A protein surface that mixes aromatic and aliphatic side chains with polar ones poses a problem of fit: a binder has to cover the nonpolar parts without stranding charges or hydrogen-bonding groups away from water. Here that surface belonged to a nuclear transport factor 2 family protein from the Terrabacteria group, and the binder was a nanobody. Nothing was measured experimentally; all structures and binding effects are computational predictions.

Target sequence: MDVVEQIRERTEAMWEVYNSHDADALAAFYEPSYWTTEEEEVRANMRPFRNFGISIRPEETSPPTEIAPGQWEIRQTGHFPLGSVKLVFIWQEFDGVWLLIHTDAE

Starting nanobody: EVQLVESGGGTVQPGGSLRLSCEVSGTSFSKRLVGWDRQAPGKQRELVATINSGGTALYADSVKGRFAISRDKDKNTVYLEMNNLKPEDTAVYYCDVGKSFFHFYGPDSSWGQGTQVTVSS

Modelled complex:
């Protein structure tokens, strides 16, 4: 499976975990030192989805693209009942596992 | 600095009604998500209602059909109408004004002291 499809599958798996509202399980998608910096905000952002029982529906807006050696960016719009958010994810492979090294939401 | 002042709490019997108010100062909330949290003793804080700038509201299942959130942009004020109150609604209620859906809460100091709601016979 080519890298583009690997990134799409990994991002879809990440959203399945996010929409299960399990922040502990979501940590497995992050490079560990990056998770340490992001954990508090991730848990905070998940709170309304858990409390209202709602999900983010992702829509790919830019395909996975290698922006630096081994670093792949995918852009999406996340849709939910209160609006939408523009999302940027940068994935890098560590020992055969794609992990997030950067996330951004607008 | 953003400041929030909650009011309108009190003690009511089951089935009663209360209207909570939250005055927001130190920022404009015209485009912000606003909401109400509650925290009962020994429990985690729960987000019970939110409303976006366009008037779309969401409610926790436990309060759906009984609570109504609204906002008055001219007065920088958020309201929570609470009807058919139950003992399990007993909590301190906090106003929450976020930058976006993903920043739906602030530090405890930015939520003020809250307002106590007690539902007891």
């Amino acid at each position: 499976m080519d890298v583009v499809e690997q990134i799409r599958e990994r991002t879809e798996a990440m959203w399945e975990v996010y929409n299960s509202h399990d922040a502990d399980a979501l940590a497995a998608f992050y490079e560990p030192s990056y998770w340490t910096t992001e954990e508090e905000e991730v848990r905070a952002n998940m709170r309304p989805f858990r409390n209202f029982g709602i999900s983010i529906r992702p829509e790919e807006t830019s395909p996975p693209t290698e922006i630096a050696p081994g670093q792949w960016e995918i852009r999406q719009t996340g849709h939910f009942p209160l609006g939408s958010v523009k999302l940027v994810f940068i994935w890098q492979e560590f020992d055969g596992v794609w992990l997030l090294i950067h996330t951004d939401a607008e | 600095e953003v400041q929030l002042v909650e009011s309108g709490g009190g003690t009511v019997q089951p089935g009663g009604s209360l209207r909570l108010s939250c005055e927001v100062s130190g920022t404009s909330f015209s485009k912000r998500l606003v909401g109400w949290d509650r925290q009962a003793p020994g429990k985690q804080r729960e987000l019970v209602a939110t409303i976006n700038s366009g008037g779309t509201a969401l409610y926790a299942d436990s309060v759906k059909g009984r609570f109504a959130i609204s906002r008055d942009k001219d007065k920088n004020t958020v309201y929570l109408e609470m009807n058919n109150l139950k003992p399990e609604d007993t909590a301190v209620y906090y106003c929450d004004v976020g930058k976006s859906f993903f920043h739906f809460y602030g530090p405890d100091s930015s939520w003020g002291q809250g307002t106590q709601v007690t539902v007891s016979s």

Numbering runs sequentially along each chain and follows no antibody scheme. In the starting model, the nanobody's framework residue D37 formed a salt bridge with target R47, and L47 lay against target P48 and F52. CDR2 met target F52 and L82, while CDR3 reached N45, F49 and their neighbours. Each variant was made from the best design so far, called the template, and compared with it. All swaps are in the nanobody.

## Variant 1: positions 52, 56 and 59

N52W, T56L and Y59F, all in CDR2, weakened predicted binding. N52 had hydrogen-bonded to the backbone of target L82, while T56 grazed target P81 and L82, and Y59 grazed target F52. The variant could not be placed reliably, so its new contacts were unknown, though tryptophan may have been too bulky.

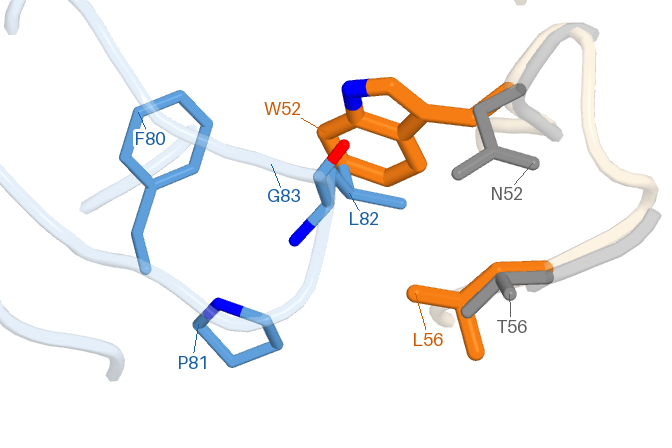
N52W and T56L, overlaid on the earlier pose near target F80, P81 and L82, with old side chains gray, new ones orange and target residues blue. In every panel, a dashed line is a polar contact in that particular model; the text counts only contacts that most of the models share.

## Variant 2: positions 50, 52 and 102

The combination T50W, N52R and F102T was predicted to be harmful. T50 had rested on target F52 and L82, and F102 in CDR3 on target N45, F49, I56 and V85. No dependable pose emerged. Threonine probably could not cover that largely nonpolar patch, although the enlarged CDR2 residues may also have interfered.

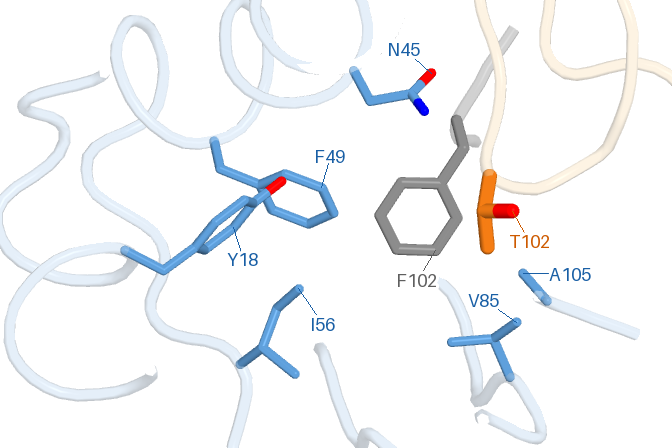
F102T beside target N45, F49, I56 and V85.

## Variant 3: positions 58 and 59

With L58V and Y59I, the modelled interaction got weaker. L58 had spanned target F52 and L82, which a shorter valine might struggle to do. This remained an inference, since the binding geometry was uncertain and Y59 changed too.

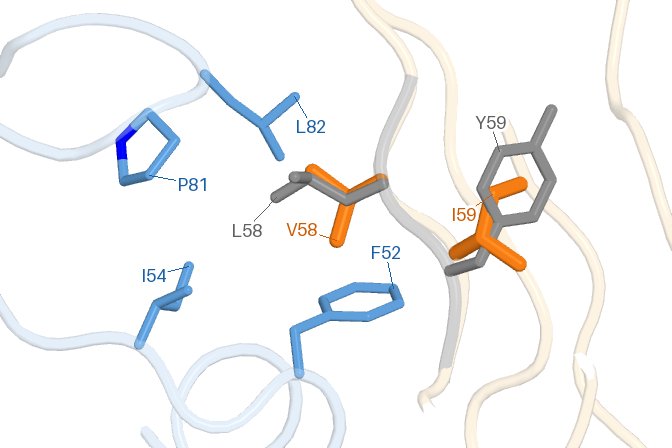
L58V and Y59I, overlaid on the earlier pose near target F52 and L82.

## Variant 4: positions 59, 101 and 102

Y59F, F101W and F102L together were predicted to be neutral. F101 had only brushed target F80 and L82, whereas W101 lay against target E41, N45, V85, L87 and A105. L102 kept target N45, F49 and V85 but lost I56, and H103 lost its hydrogen bond to target E41. F59 still grazed target F52. Gains and losses may have cancelled.

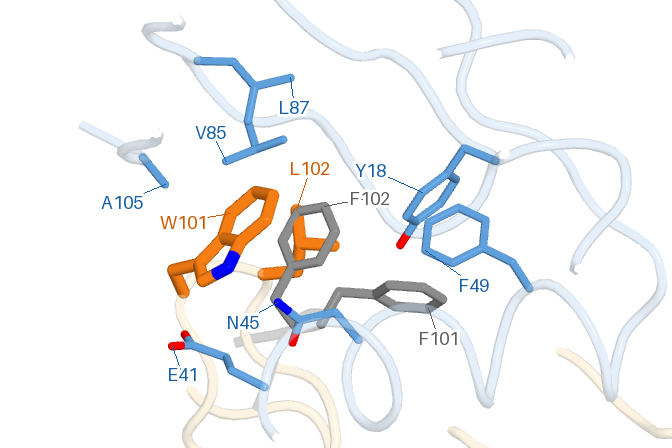
F101W and F102L among target N45, F49, V85 and L87.

## Variant 5: positions 50, 56 and 103

Predicted binding was weaker after T50K, T56S and H103Y. The swaps put a charge where T50 had met the nonpolar target residues F52 and L82, and replaced the histidine bonded to target E41. Either could have been costly, but the model gave no trustworthy pose.

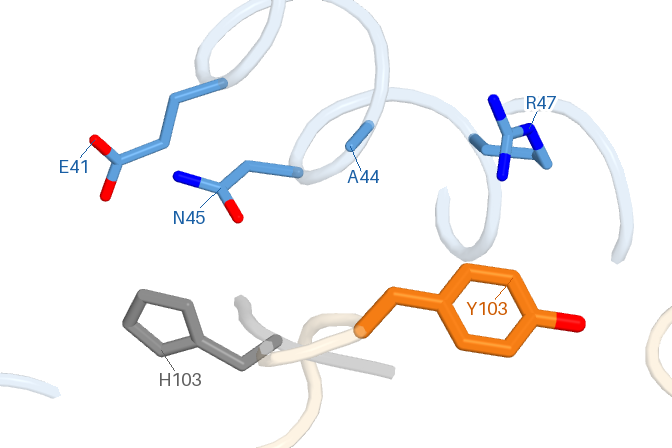
H103Y near target E41, A44 and N45.

## Variant 6: positions 98, 101 and 102

G98R, F101L and F102Y, all in CDR3, strengthened predicted binding, and this variant became the template. L101 settled against target F49, F52 and F80. Y102 left target N45, kept F49, I56 and V85, and added F80, L87 and A105. R98 grazed target P48, where glycine had made no steady contact.

Elsewhere, T56 gained packing on target L82 and F104 on target A44, while T50 lost target L82. The hydrogen bonds from N52 to target L82 and from H103 to target E41 disappeared. Fuller nonpolar coverage apparently outweighed those losses, though no swap could be credited alone.

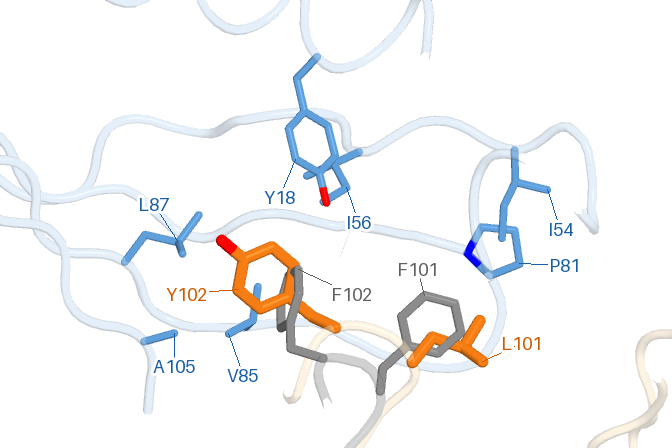
F101L and F102Y near target I56, V85, L87 and A105.

## Variant 7: positions 56, 58 and 100

T56L, L58P and S100A made the modelled interaction much weaker. In the template, T56 and L58 had shared target L82, L58 had also met target F52, and S100 had touched target F80. Proline may have distorted the CDR2 backbone, but the new arrangement was unresolved.

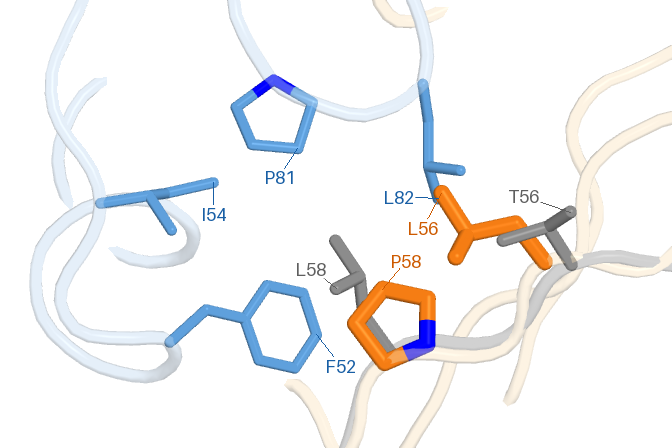
T56L and L58P, overlaid on the earlier pose near target F52 and L82.

## Variant 8: positions 33, 58 and 59

L33M, L58F and Y59F were predicted to be strongly deleterious. Both leucines, L33 in CDR1 and L58 in CDR2, had contacted target L82. Their replacements were also hydrophobic, which suggested that shape mattered here, although there was no reliable pose to confirm it.

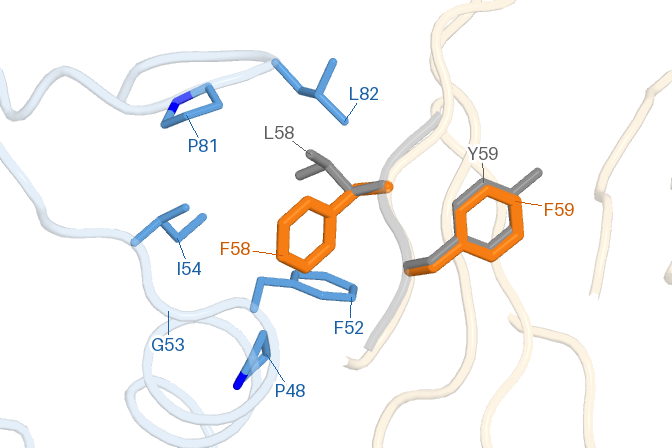
L58F and Y59F, overlaid on the earlier pose near target F52, P81 and L82.

## Variant 9: positions 55, 101 and 103

After G55D, L101P and H103R, predicted binding was far weaker. G55 had no steady contact, but L101 had covered target F49, F52 and F80, and H103 had hydrogen-bonded to the backbone of target E106. The complex was poorly defined, perhaps because proline both removed leucine's reach and constrained CDR3.

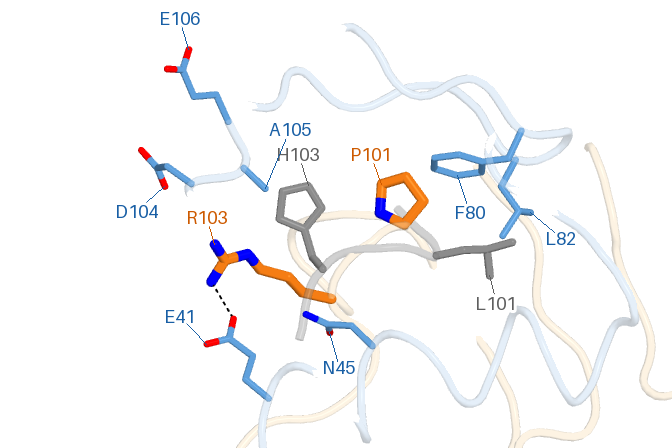
L101P and H103R near target F80, L82 and E106.

## Variant 10: positions 33 and 102

The pair L33R and Y102N was predicted to be very harmful. L33 had leaned on target L82, and Y102 on the nonpolar patch around target F49 and V85. No convincing pose remained, plausibly because charged or small polar groups repay little of the cost of shedding water there.

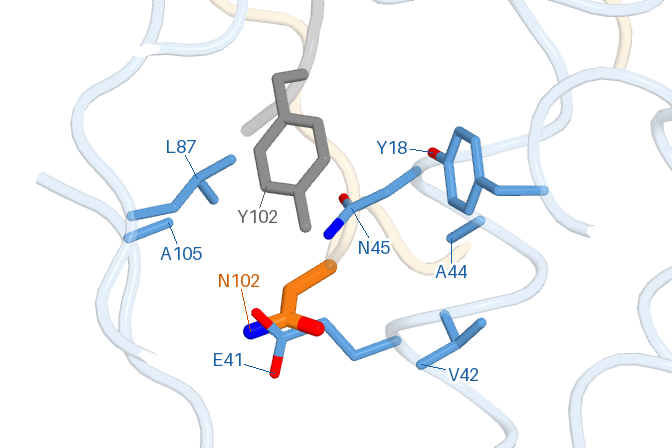
Y102N, overlaid on the earlier pose near target Y18, L87 and A105.

## Variant 11: positions 58, 102 and 104

L58V, Y102W and F104L weakened the modelled interaction. Besides shortening L58 and enlarging Y102, they removed the F104 ring, which had lain on target E41 and A44 while that residue's backbone bonded to target N45. With the placement uncertain, the contacts could not identify the cause.

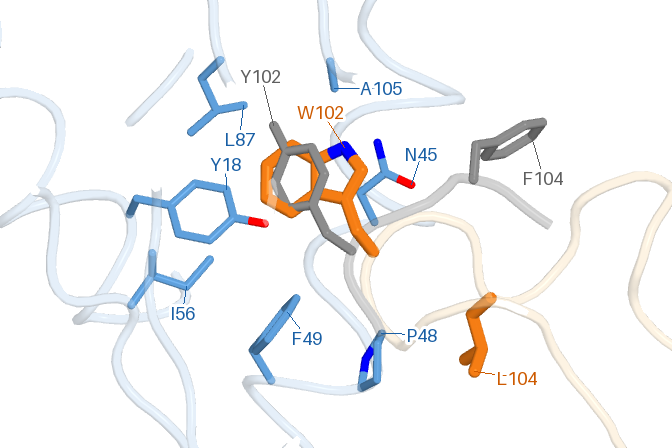
Y102W and F104L near target N45, P48, F49 and L87.

## Variant 12: positions 59, 102 and 104

Predicted binding became weaker with Y59W, Y102M and F104T. Both CDR3 positions lost rings that had rested on the target, and the marginal contact at 59 gained bulk. Flexible methionine may have filled the target F49 patch less well, but the variant had no settled pose.

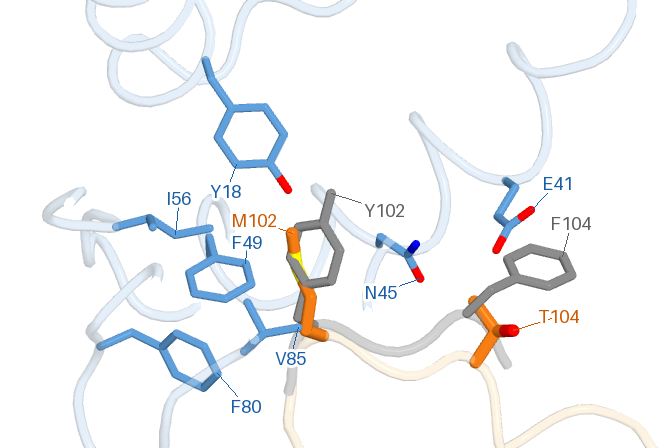
Y102M and F104T near target N45, F49, I56 and V85.

## Variant 13: positions 56, 102 and 104

T56I, Y102F and F104I left predicted binding essentially unchanged, and the template was kept. I56 still met target L82. F102 covered much the same patch as tyrosine, exchanging target L87 for N45, so the hydroxyl seemed dispensable. I104 lay on target E41 and A105, and the backbone hydrogen bond to target N45 passed from residue 104 to H103.

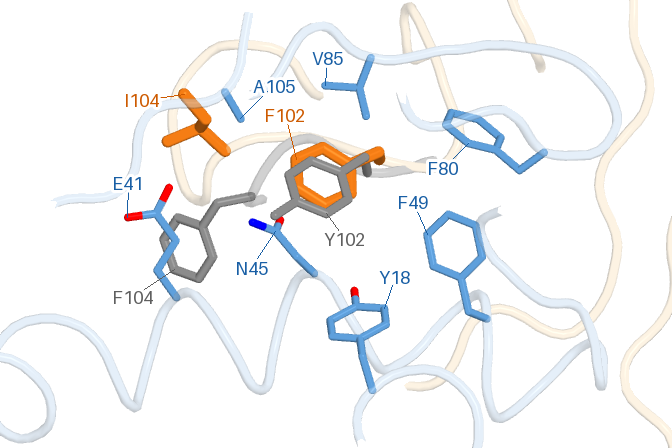
Y102F and F104I among target E41, N45, F49 and A105.

## Variant 14: positions 59, 103 and 104

With Y59F, H103G and F104H, the modelled interaction got much stronger, and this variant became the template. Residue 103 gave up target E106 and, as glycine, formed a backbone hydrogen bond to target N45. H104 retained target E41 and its own backbone bond to N45 but lost A44. F59 grazed target F52 as before. Glycine's flexibility may have let the loop sit better against the target helix, though the swaps were not separated.

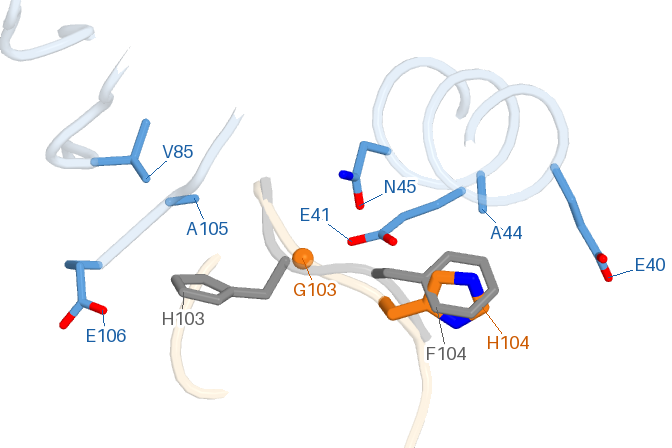
H103G and F104H near target E41, A44, N45 and E106.

## Variant 15: positions 100, 103 and 104

S100L, G103Q and H104R were predicted to be highly deleterious. S100 had only skimmed target F80 and S84, while G103 and H104 had bonded to target N45 through their backbones. Larger side chains may have crowded the loop, whose new position could not be established.

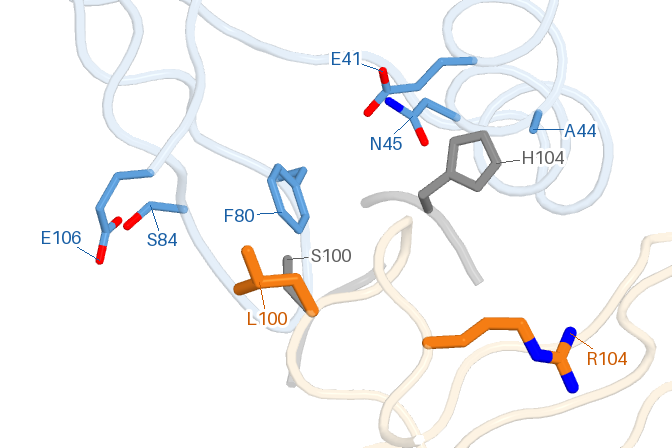
S100L and H104R near target E41, N45, F80 and S84.

## Variant 16: positions 54 and 56

G54D and T56S in CDR2 were predicted to be beneficial and were carried into the template. Neither G54 nor D54 touched the target steadily, and S56 only brushed target L82, where threonine had packed. These contacts did not explain the gain.

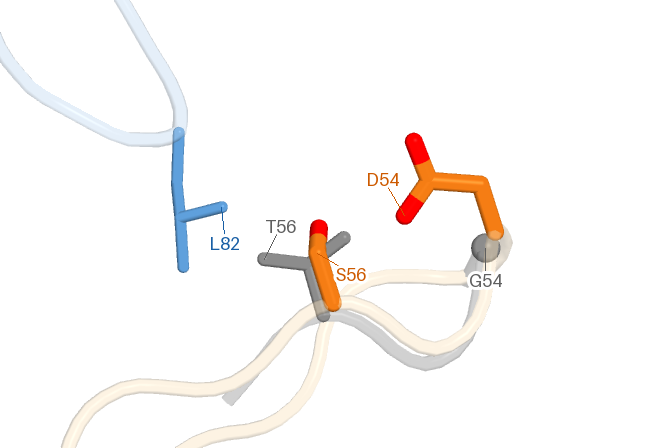
G54D and T56S near target L82.

## Variant 17: positions 52, 58 and 104

N52V, L58I and H104L made predicted binding much weaker. V52 met target L82 more fully than asparagine had, but I58 lost target P81 while keeping F52 and L82. H104 had rested on target P48 in this template, whereas L104 made a backbone hydrogen bond to target N45. The lost packing may have contributed, but hardly accounted for so large a decline.

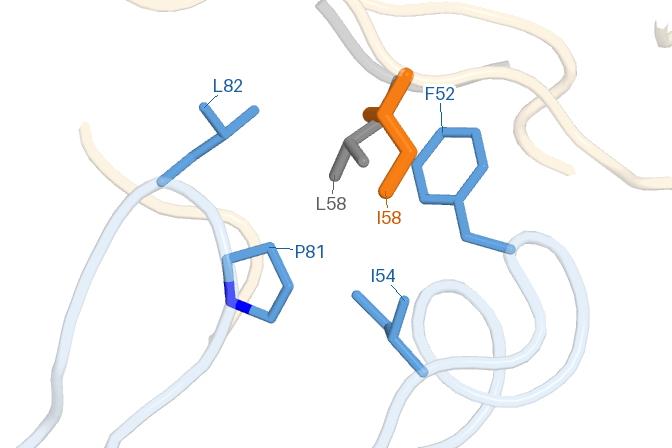
L58I beside target F52, P81 and L82.

## Variant 18: positions 31, 34 and 50

The swaps K31I, V34L and T50M were predicted to be harmless but no improvement, so the template stayed. The two CDR1 positions had no steady target contact before or after. M50 kept target F52 and reached L82, and framework L47 gained target N51, without evident benefit.

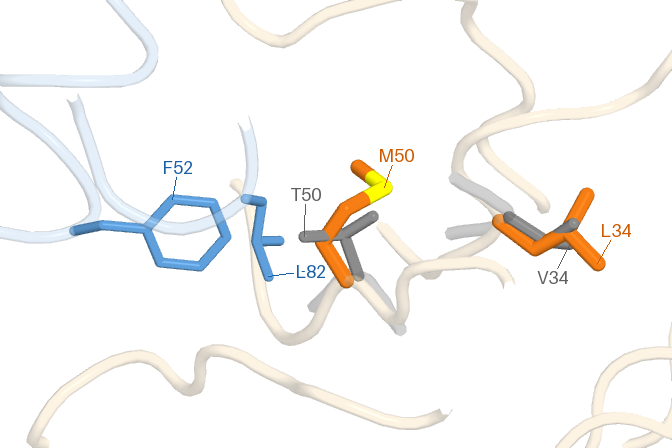
V34L and T50M, with target F52 and L82.

## The resulting design

Variant 16 was the best overall, with a confidently modelled interface and much stronger predicted binding than the start. It carried G54D, T56S, Y59F, G98R, F101L, F102Y, H103G and F104H.

Final nanobody: EVQLVESGGGTVQPGGSLRLSCEVSGTSFSKRLVGWDRQAPGKQRELVATINSDGSALFADSVKGRFAISRDKDKNTVYLEMNNLKPEDTAVYYCDVRKSLYGHYGPDSSWGQGTQVTVSS

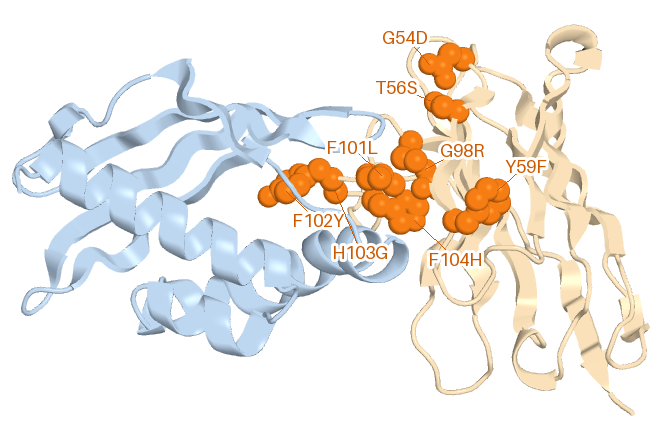
The final complex, with the target pale blue, the nanobody pale orange and side chains that differ from the start as orange spheres.

## What the target wants

The predictions favored an aromatic ring of moderate size at nanobody position 102, covering target F49, I56, F80, V85 and A105. Tyrosine or phenylalanine served, and leucine was tolerated in a variant that also carried W101. Small polar residues, methionine and tryptophan at 102 appeared only in variants with weaker predicted binding.

Target F52 and L82 formed a second nonpolar anchor. Nanobody L47, T50, L58, A60 and L101 gathered around F52, while L33 and L58 met L82. Leucine was the favored choice at 33 and 58, where every replacement, even a hydrophobic one, came with weaker predicted binding.

Along the target helix, the models favored glycine at nanobody position 103, with its backbone bonded to target N45, and histidine at 104, against target P48. Nanobody Y105 covered target A44, R47 and P48, and framework Q44 and R45 also engaged target R47.

The predictions argued against charges at nanobody positions 33 and 50, proline at 58 or 101, and bulky residues at 52 or replacing G103. Because swaps always came in groups, these preferences remain inferences, and added contacts alone did not ensure stronger predicted binding.